The target is a four-helix bundle protein from an unclassified member of the Bacteroidota, and the sequence shown may be one domain of it.

Target sequence: MSELRPRTKRFAVAIFRFCDALPEGPSVRVIRRQLMRSASSIGANYRAACHARSRAEFLSKMSVAEEEADETEYWLELLDELDHAPEVPLSKLRDEAHQITSMIIASIKTARKEQ

The site lies on two helical stretches. Pro26 to Arg37 carries three arginines (Arg29, Arg33, Arg37) beside Pro26 and Val30. Glu67 to Leu82 is rich in acids and also shows Tyr74 and Trp75.

The binder is a 94-residue minibinder. Its helix 1, the following loop and helix 2 face the target.

Starting binder sequence: VSEEEEEAERRSRRYRRIYRRAAKRGDLDNEEFAVLLILALKYYRKLRRKLGKGSKEAREFKEVAREMRERFRKRDPDSPYFKEADKFFDKVMR

In silico complex, binder last:
């Protein structure tokens, strides 16, 4: 749980730096905007979940974080398909997005089992 | 076990959700919205090519693209960006 708070923040910073280095172009501009929004929203919703006052609020915030992590994976996949980004930084970010998504899903499953 | 069918349906729901949410946020200007719609149309064309025009997945995503175009039309039908995206929409749908 506590590992995800700093990890999602570091991920958002890495996404912002990656996006700042992307080439210009209409498709890149749209994807960059969406990617920066979704990636930063992961950590914001995770932090809100950490301050939840009920199990239902926790699950609600974590579900939003999961959706934003999945959307982040999608935009990174799209950049790869369009060949708009350097392969190595993109591959590292895709791996991290997938790991964060998996950790969020596991946290949700654990919270649902705790009554 | 029709695992391939379940994965295709899951992926289709995922992409429909992503494009619908992006279109509804209201944080895109006309050029950005046009690009988003064009991206959705390219995905629809790929999906149609792979699964067939009559497939559930292609029909459902066609509806997402149609919804996005109508939202854009209501927002600014005279925009050159809308007119360009609308031309591509018509080309893809033929």
């Amino acid at each position: 749980m506590s590992e995800l708070r700093p990890r999602t923040k570091r991920f958002a910073v890495a996404i912002f730096r990656f996006c700042d280095a992307l080439p210009e172009g209409p498709s890149v501009r749209v994807i960059r905007r969406q990617l920066m929004r979704s990636a930063s929203s992961i950590g914001a919703n995770y932090r809100a979940a950490c301050h939840a006052r009920s199990r239902a609020e926790f699950l609600s915030k974590m579900s939003v974080a999961e959706e934003e992590a999945d959307e982040t994976e999608y935009w990174l996949e799209l950049l790869d398909e369009l060949d708009h980004a350097p392969e190595v930084p993109l591959s590292k970010l895709r791996d991290e997005a997938h790991q964060i998504t998996s950790m969020i899903i596991a946290s949700i499953k654990t919270a649902r089992k705790e009554q | 076990v029709s695992e391939e069918e379940e994965e295709a349906e899951r992926r289709s729901r995922r992409y429909r959700r992503i494009y619908r949410r992006a279109a509804k946020r209201g944080d895109l200007d006309n050029e950005e919205f046009a690009v988003l719609l064009i991206l959705a149309l390219k995905y629809y064309r790929k999906l149609r090519r792979k699964l067939g025009k009559g497939s559930k997945e292609a029909r459902e995503f066609k509806e997402v693209a149609r919804e996005m175009r109508e939202r854009f039309r209501k927002r600014d039908p005279d925009s050159p960006y809308f007119k360009e995206a609308d031309k591509f929409f018509d080309k893809v749908m033929r």

Nothing here was measured in a laboratory: structures and binding effects alike are computational predictions. Each trial changes two binder residues of the incumbent, the best design so far. A variant predicted to bind better becomes the incumbent; otherwise the incumbent stays.

## Trial 1: Y19S and L36M

Q: Classify the effect of Y19S plus L36M on interface affinity: enhancing, neutral, or detrimental? Binder Tyr19, in helix 1, stacks against target Tyr74 and hydrogen-bonds to it. Leu36, in helix 2, lightly touches target Val30 and Trp75.

A: Detrimental, and by a large margin in the prediction; the incumbent stays. Neither new side chain settles into a reliable modelled position, so there are no contacts to compare. One likely factor is that serine has no aromatic ring to lay against Tyr74, but the pair does not separate the two mutations.

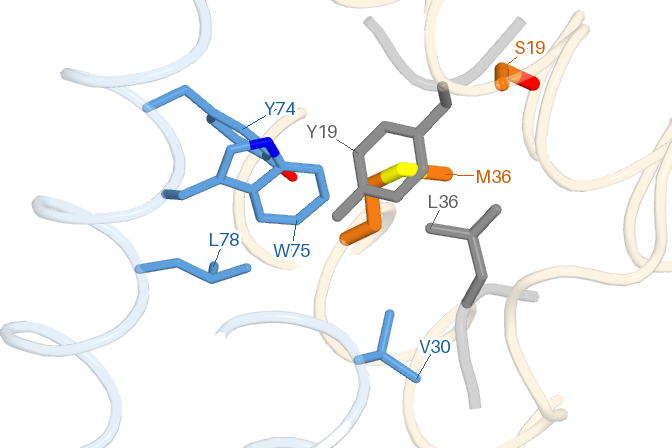
Close-up of Y19S and L36M near target Val30, Tyr74, Trp75 and Leu78, with the old side chains gray, the new ones orange and the target's residues blue. Dashes in these pictures mark polar contacts in a single prediction; some don't hold up in repeat predictions, and the text doesn't count them.

## Trial 2: R21T and E32Q

Q: If it isn't too much trouble, could you let me know whether R21T with E32Q is likely to hurt the interaction with the target? Binder Arg21 (helix 1) forms salt bridges with target Glu68 and Glu71, though it also sits near the like-charged Arg37. Binder Glu32 (helix 2) pairs with target Arg33 and rests on Val30.

A: Yes, it likely hurts it, and the incumbent stays. Thr21 makes no steady contact, while Gln32 keeps Val30 but loses the salt bridge. Both replacements are uncharged, which probably costs attraction at both places.

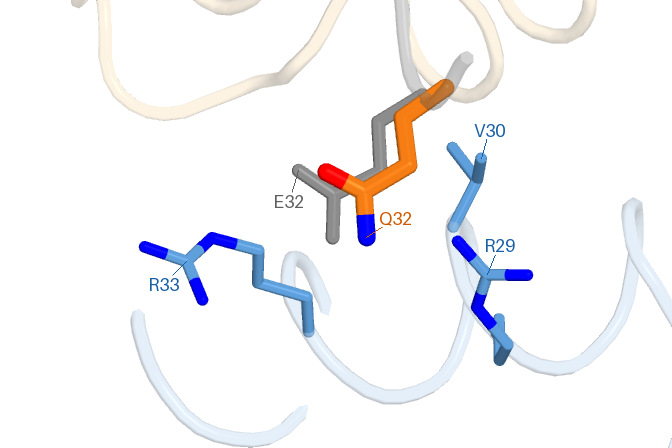
Close-up of E32Q beside target Arg29, Val30 and Arg33.

## Trial 3: R25M and E32D

Q: Consider R25M together with E32D. Does the pair raise, lower, or preserve binding to the target? Binder Arg25, near the end of helix 1, bridges to target Glu71, hydrogen-bonds to Gln34 and lies along Arg37 despite the like charge. Glu32 has the contacts described in Trial 2.

A: The prediction is that it lowers it, so the incumbent stays. Met25 only grazes Gln34. Asp32 still reaches Val30 and forms salt bridges with both Arg29 and Arg33. The visible loss is therefore at position 25, where methionine has no charge to offer Glu71, though the trial does not isolate it.

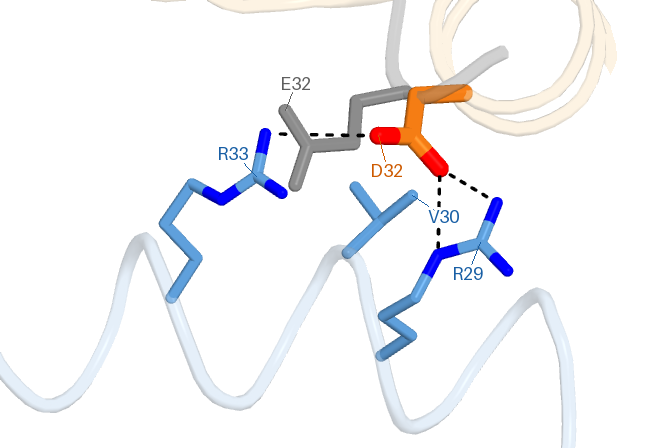
Close-up of E32D beside target Arg29, Val30 and Arg33.

## Trial 4: A22V and L39F

Q: Claim: the A22V, L39F variant and the incumbent bind the target about equally. True or false? Binder Ala22, in helix 1, just brushes target Gln34. Leu39, in helix 2, sits against target Leu78.

A: False; the variant is predicted to bind better, and it becomes the incumbent. Val22 now rests on Trp75, and Phe39 reaches Ser27, Ile31, Leu78 and Leu82. Binder Leu36 also gains Trp75, while Ile18 loses it. Both new side chains are larger and nonpolar, so added hydrophobic contact may explain the gain; how much each contributes is unknown.

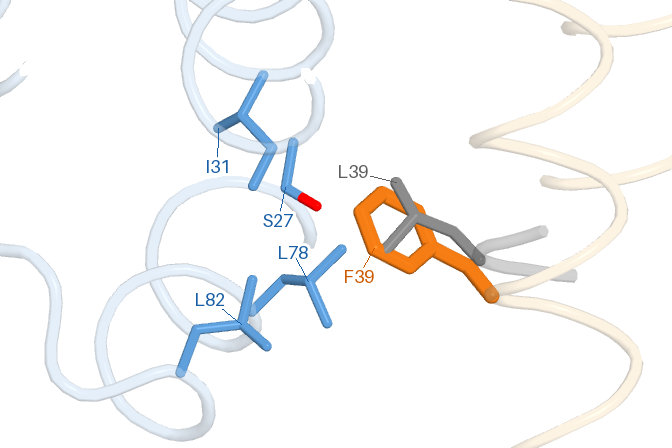
Close-up of L39F among target Ser27, Ile31, Leu78 and Leu82.

## Trial 5: R25A and E32D

Q: Classify the effect of R25A plus E32D on interface affinity: enhancing, neutral, or detrimental? Arg25 still holds Glu71, Gln34 and Arg37. In this incumbent, Glu32 forms salt bridges with both Arg29 and Arg33 and lies against Arg29 and Val30.

A: Detrimental, with a large predicted drop; the incumbent stays. Ala25 makes no steady contact, and Asp32 keeps Arg29 and Val30 but not the bridge to Arg33. Alanine is small and uncharged, so it probably cannot replace what Arg25 did, while the shorter acid may add to the loss.

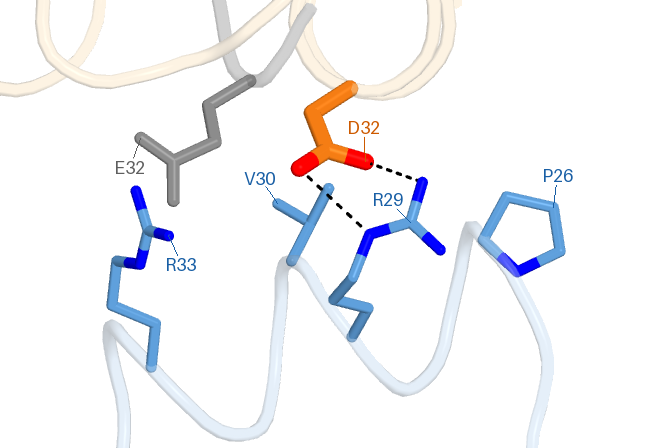
Close-up of E32D beside target Pro26, Arg29, Val30 and Arg33.

## Trial 6: R25M and K46L

Q: Could you let me know, if it's no trouble, whether R25M with K46L is likely to hurt the interaction with the target? Arg25 has the same contacts as before. Lys46, farther along helix 2, has no steady contact with the target.

A: Yes, it likely hurts it, and the incumbent stays. Met25 loses all steady contact, and Leu46 gains none. Since position 46 is out of contact both before and after, the missing charge at position 25 is the more natural suspect, though not a proven one.

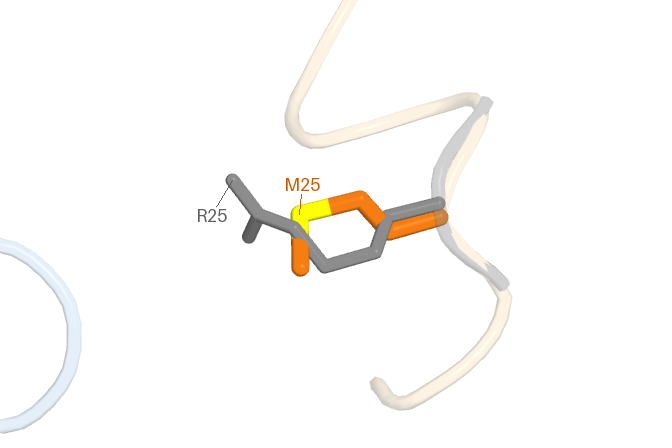
Close-up of R25M with the old binder laid onto the new pose; no target residue is close enough to be drawn.

## Trial 7: R14K and E32T

Q: Consider R14K with E32T. Does it raise, lower, or preserve binding to the target? Binder Arg14, in helix 1, forms salt bridges with target Asp70 and Glu77, and its side chain hydrogen-bonds to the backbone of Asp70. Glu32 again pairs with Arg29 and Arg33.

A: It lowers it, by a large predicted margin, and the incumbent stays. Lys14 keeps both salt bridges but loses the hydrogen bond. Thr32 keeps only Val30. Threonine carries no charge for the two arginines, a likely part of the cost, but the lysine may matter too.

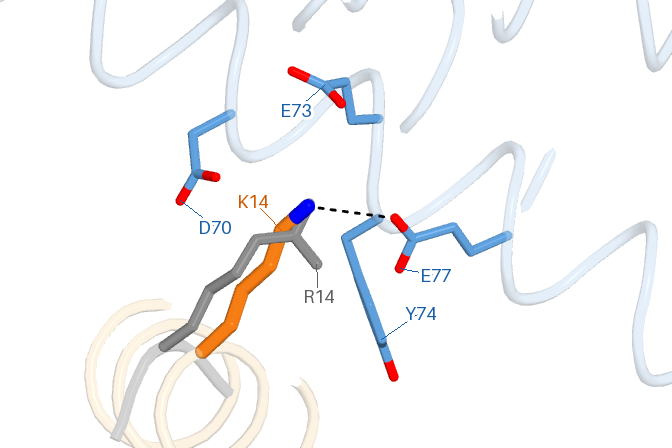
Close-up of R14K beside target Asp70, Glu73, Tyr74 and Glu77.

## Trial 8: A23V and K42N

Q: Claim: the A23V, K42N variant and the incumbent bind the target about equally. True or false? Binder Ala23 is in helix 1 and Lys42 in helix 2, and neither has a steady contact with the target.

A: False; the variant is predicted to bind better, and it becomes the incumbent. Yet Val23 and Asn42 do not touch the target steadily either, and Leu28 even loses its contact with Gln34. The contacts do not explain this gain.

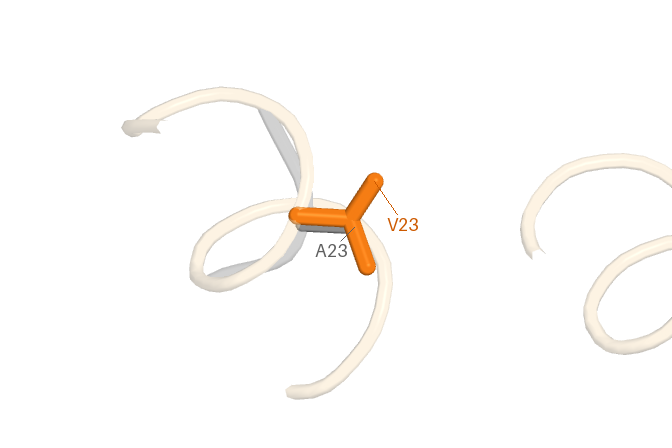
Close-up of A23V; no target residue is close enough to be drawn.

## Trial 9: E32Y and L36V

Q: How would you classify the effect of E32Y plus L36V on interface affinity: enhancing, neutral, or detrimental? Glu32 bridges to Arg29 and Arg33, and Leu36 sits against Trp75.

A: Detrimental, and the predicted loss is large; the incumbent stays. Tyr32 lies on Val30 and Arg33 but has no negative charge for the arginines. Val36, a smaller side chain, only skims Val30 and no longer meets Trp75. Either loss could contribute.

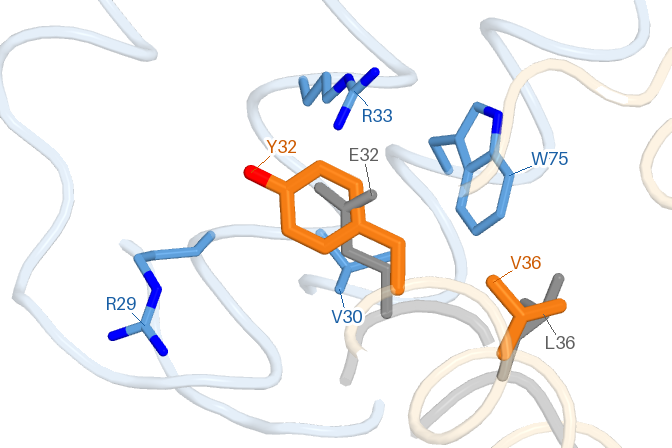
Close-up of E32Y and L36V near target Arg29, Val30, Arg33 and Trp75.

## Trial 10: R14H and D27H

Q: Might I ask whether R14H with D27H is likely to hurt the interaction with the target? Arg14 bridges to Asp70 and Glu77, hydrogen-bonds to the backbone of Asp70 and also lies against Tyr74. Binder Asp27, in the loop, hydrogen-bonds to Arg33 through its own backbone and also to Gln34.

A: Yes, the prediction is that it hurts, and the incumbent stays. His14 merely grazes Asp70, while His27 keeps the backbone hydrogen bond but loses Gln34. Histidine is shorter than arginine and mostly uncharged near neutral pH, so it probably serves the acidic residues poorly.

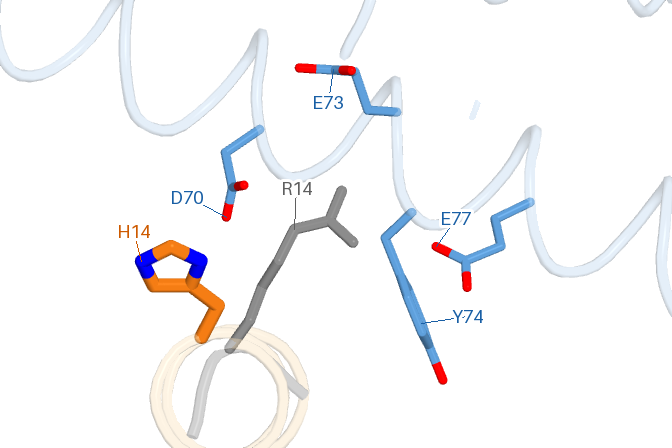
Close-up of R14H beside target Asp70, Glu73, Tyr74 and Glu77.

## Trial 11: I18M and D29S

Q: Consider I18M and D29S. Do they raise, lower, or preserve binding to the target? Binder Ile18, in helix 1, rests on target Glu71 and Tyr74. Binder Asp29, in the loop, forms a salt bridge with target Arg29.

A: They lower it, with a large predicted drop, so the incumbent stays. Met18 keeps Tyr74 but not Glu71, and Ser29 has no steady contact. Serine's lack of charge explains the lost salt bridge; how much of the drop comes from position 18 is unclear.

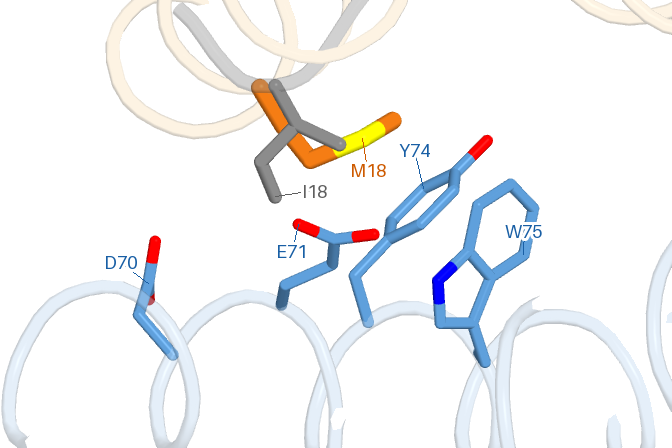
Close-up of I18M beside target Asp70, Glu71, Tyr74 and Trp75.

## Trial 12: I18K and E32D

Q: Claim: the I18K, E32D variant and the incumbent bind the target about equally. True or false? Ile18 lies on Glu71 and Tyr74; Glu32 holds Arg29 and Arg33 and covers Val30.

A: False; the variant is predicted to bind much worse, and the incumbent stays. Neither new residue has a dependable modelled position, so contacts cannot settle the reason. A charged lysine in place of a nonpolar side chain beside Tyr74 is one plausible problem.

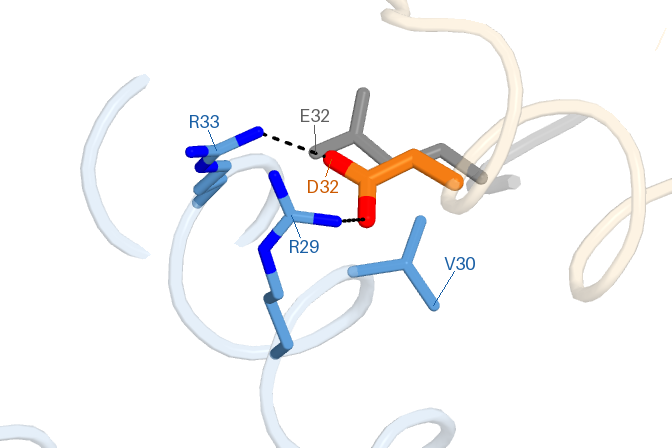
Close-up of E32D beside target Arg29, Val30 and Arg33.

## Trial 13: Y15R and F39I

Q: Classify the effect of Y15R plus F39I on interface affinity: enhancing, neutral, or detrimental? Binder Tyr15, in helix 1, lies on target Tyr74 and hydrogen-bonds to Glu77. Phe39 covers Ser27, Ile31, Leu78 and Leu82.

A: Enhancing, according to the prediction, and the variant becomes the incumbent. Arg15 stays on Tyr74 and forms a salt bridge with Glu81. Ile39 touches Ser27, Leu78 and Leu82 only lightly. Ile18 now also meets Asp70 and Trp75. A positive charge facing this acidic stretch may help, but the pair leaves the credit undivided.

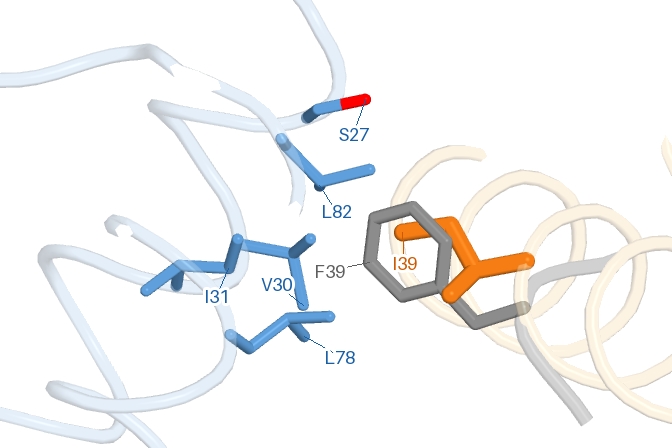
Close-up of F39I near target Ser27, Val30, Ile31, Leu78 and Leu82.

## Trial 14: Y19F and L28E

Q: Would you kindly say whether Y19F with L28E is likely to hurt the interaction with the target? Tyr19 packs against Tyr74 and hydrogen-bonds to it. Binder Leu28, in the loop, lightly touches Val30, Arg33 and Gln34.

A: Yes, it likely hurts it a great deal, and the incumbent stays. Phe19 keeps the packing but, without a hydroxyl, loses the hydrogen bond. Glu28 only grazes Arg33. The lost hydrogen bond is a reasonable suspect, with the change at position 28 not ruled out.

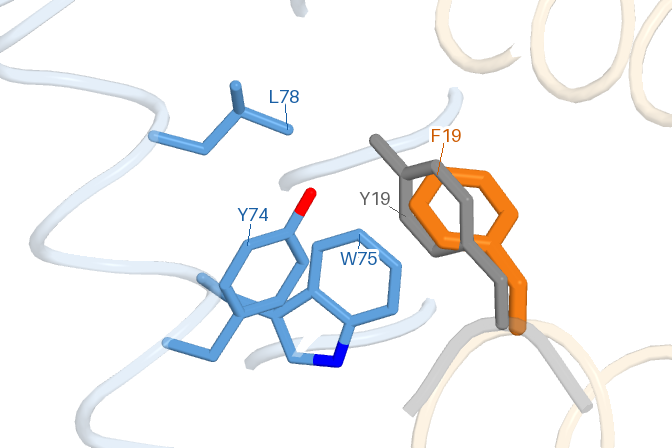
Close-up of Y19F beside target Tyr74, Trp75 and Leu78.

## Trial 15: L28N and V35L

Q: Consider L28N with V35L. Does it raise, lower, or preserve binding to the target? Leu28 has the light contacts just described, and binder Val35, in helix 2, sits on target Pro26 and Ser27.

A: It lowers it, and the predicted loss is large; the incumbent stays. Asn28 brushes only Gln34, while Leu35 rests on Pro26 and Val30 instead of Ser27. These modest shifts do not clearly explain so large a drop.

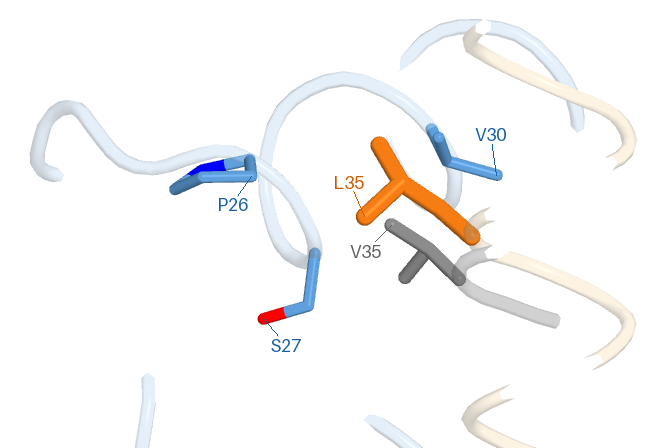
Close-up of V35L beside target Pro26, Ser27 and Val30.

## Trial 16: R11Y and R21Y

Q: Claim: the R11Y, R21Y variant and the incumbent bind the target about equally. True or false? Binder Arg11, early in helix 1, lies on target Glu77. Arg21 bridges to Glu71, and its side chain hydrogen-bonds to the backbone of Glu67.

A: False; the variant is predicted to bind worse, and the incumbent stays. Tyr11 barely meets Glu77, and Tyr21 makes only light contact with Arg37, Glu68 and Glu71. Tyrosine is normally uncharged, so lost attraction to the acids is the likely reason.

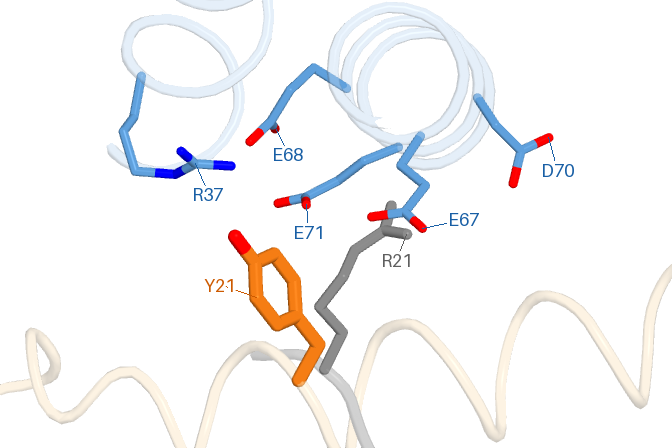
Close-up of R21Y beside target Arg37, Glu67, Glu68, Asp70 and Glu71.

## The final design

The best design overall is the variant from Trial 13, predicted to bind far better than the start. It carries Y15R, A22V, A23V, L39I and K42N.

Final binder sequence: VSEEEEEAERRSRRRRRIYRRVVKRGDLDNEEFAVLLIIALNYYRKLRRKLGKGSKEAREFKEVAREMRERFRKRDPDSPYFKEADKFFDKVMR

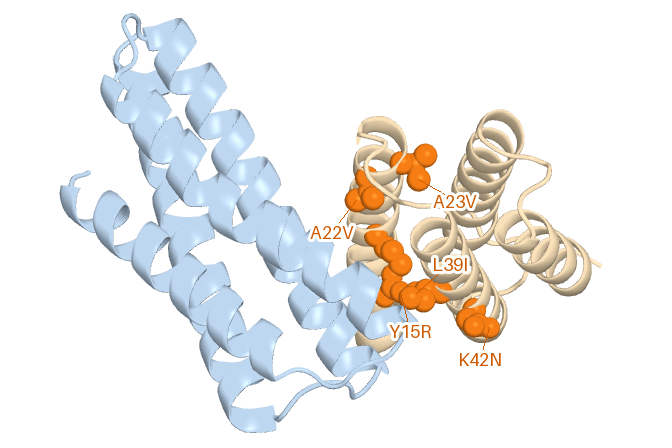
The whole final complex, with the target pale blue, the binder pale orange and the side chains that differ from the start as orange spheres.

## What this target wants from a binder

The predictions favor arginines along helix 1, facing the target's acidic stretch. Position 25 has the most support: alanine and methionine both fare worse there, once with a partner that never touches the target. Arg14 and Arg21 also look worth keeping, and Arg15 arrives with a gain, though always in paired mutations.

Between these charges, the predictions favor Tyr19 against Tyr74, with both its ring and its hydroxyl, and nonpolar Ile18, Val22 and Leu36 around Tyr74 and Trp75. On the other side, Arg29 and Arg33 call for acids: Asp29 in the loop and Glu32 in helix 2. Every replacement tried at position 32 comes with a loss, even aspartate, but never alone. Val35 suits the patch at Pro26 and Ser27. Position 39 seems to accept nonpolar side chains of different sizes.

What to avoid, on this evidence, is removing charge opposite a charged target residue, or placing a polar or charged side chain where a nonpolar one meets Tyr74. The gain with A23V and K42N is a reminder that contacts do not account for everything.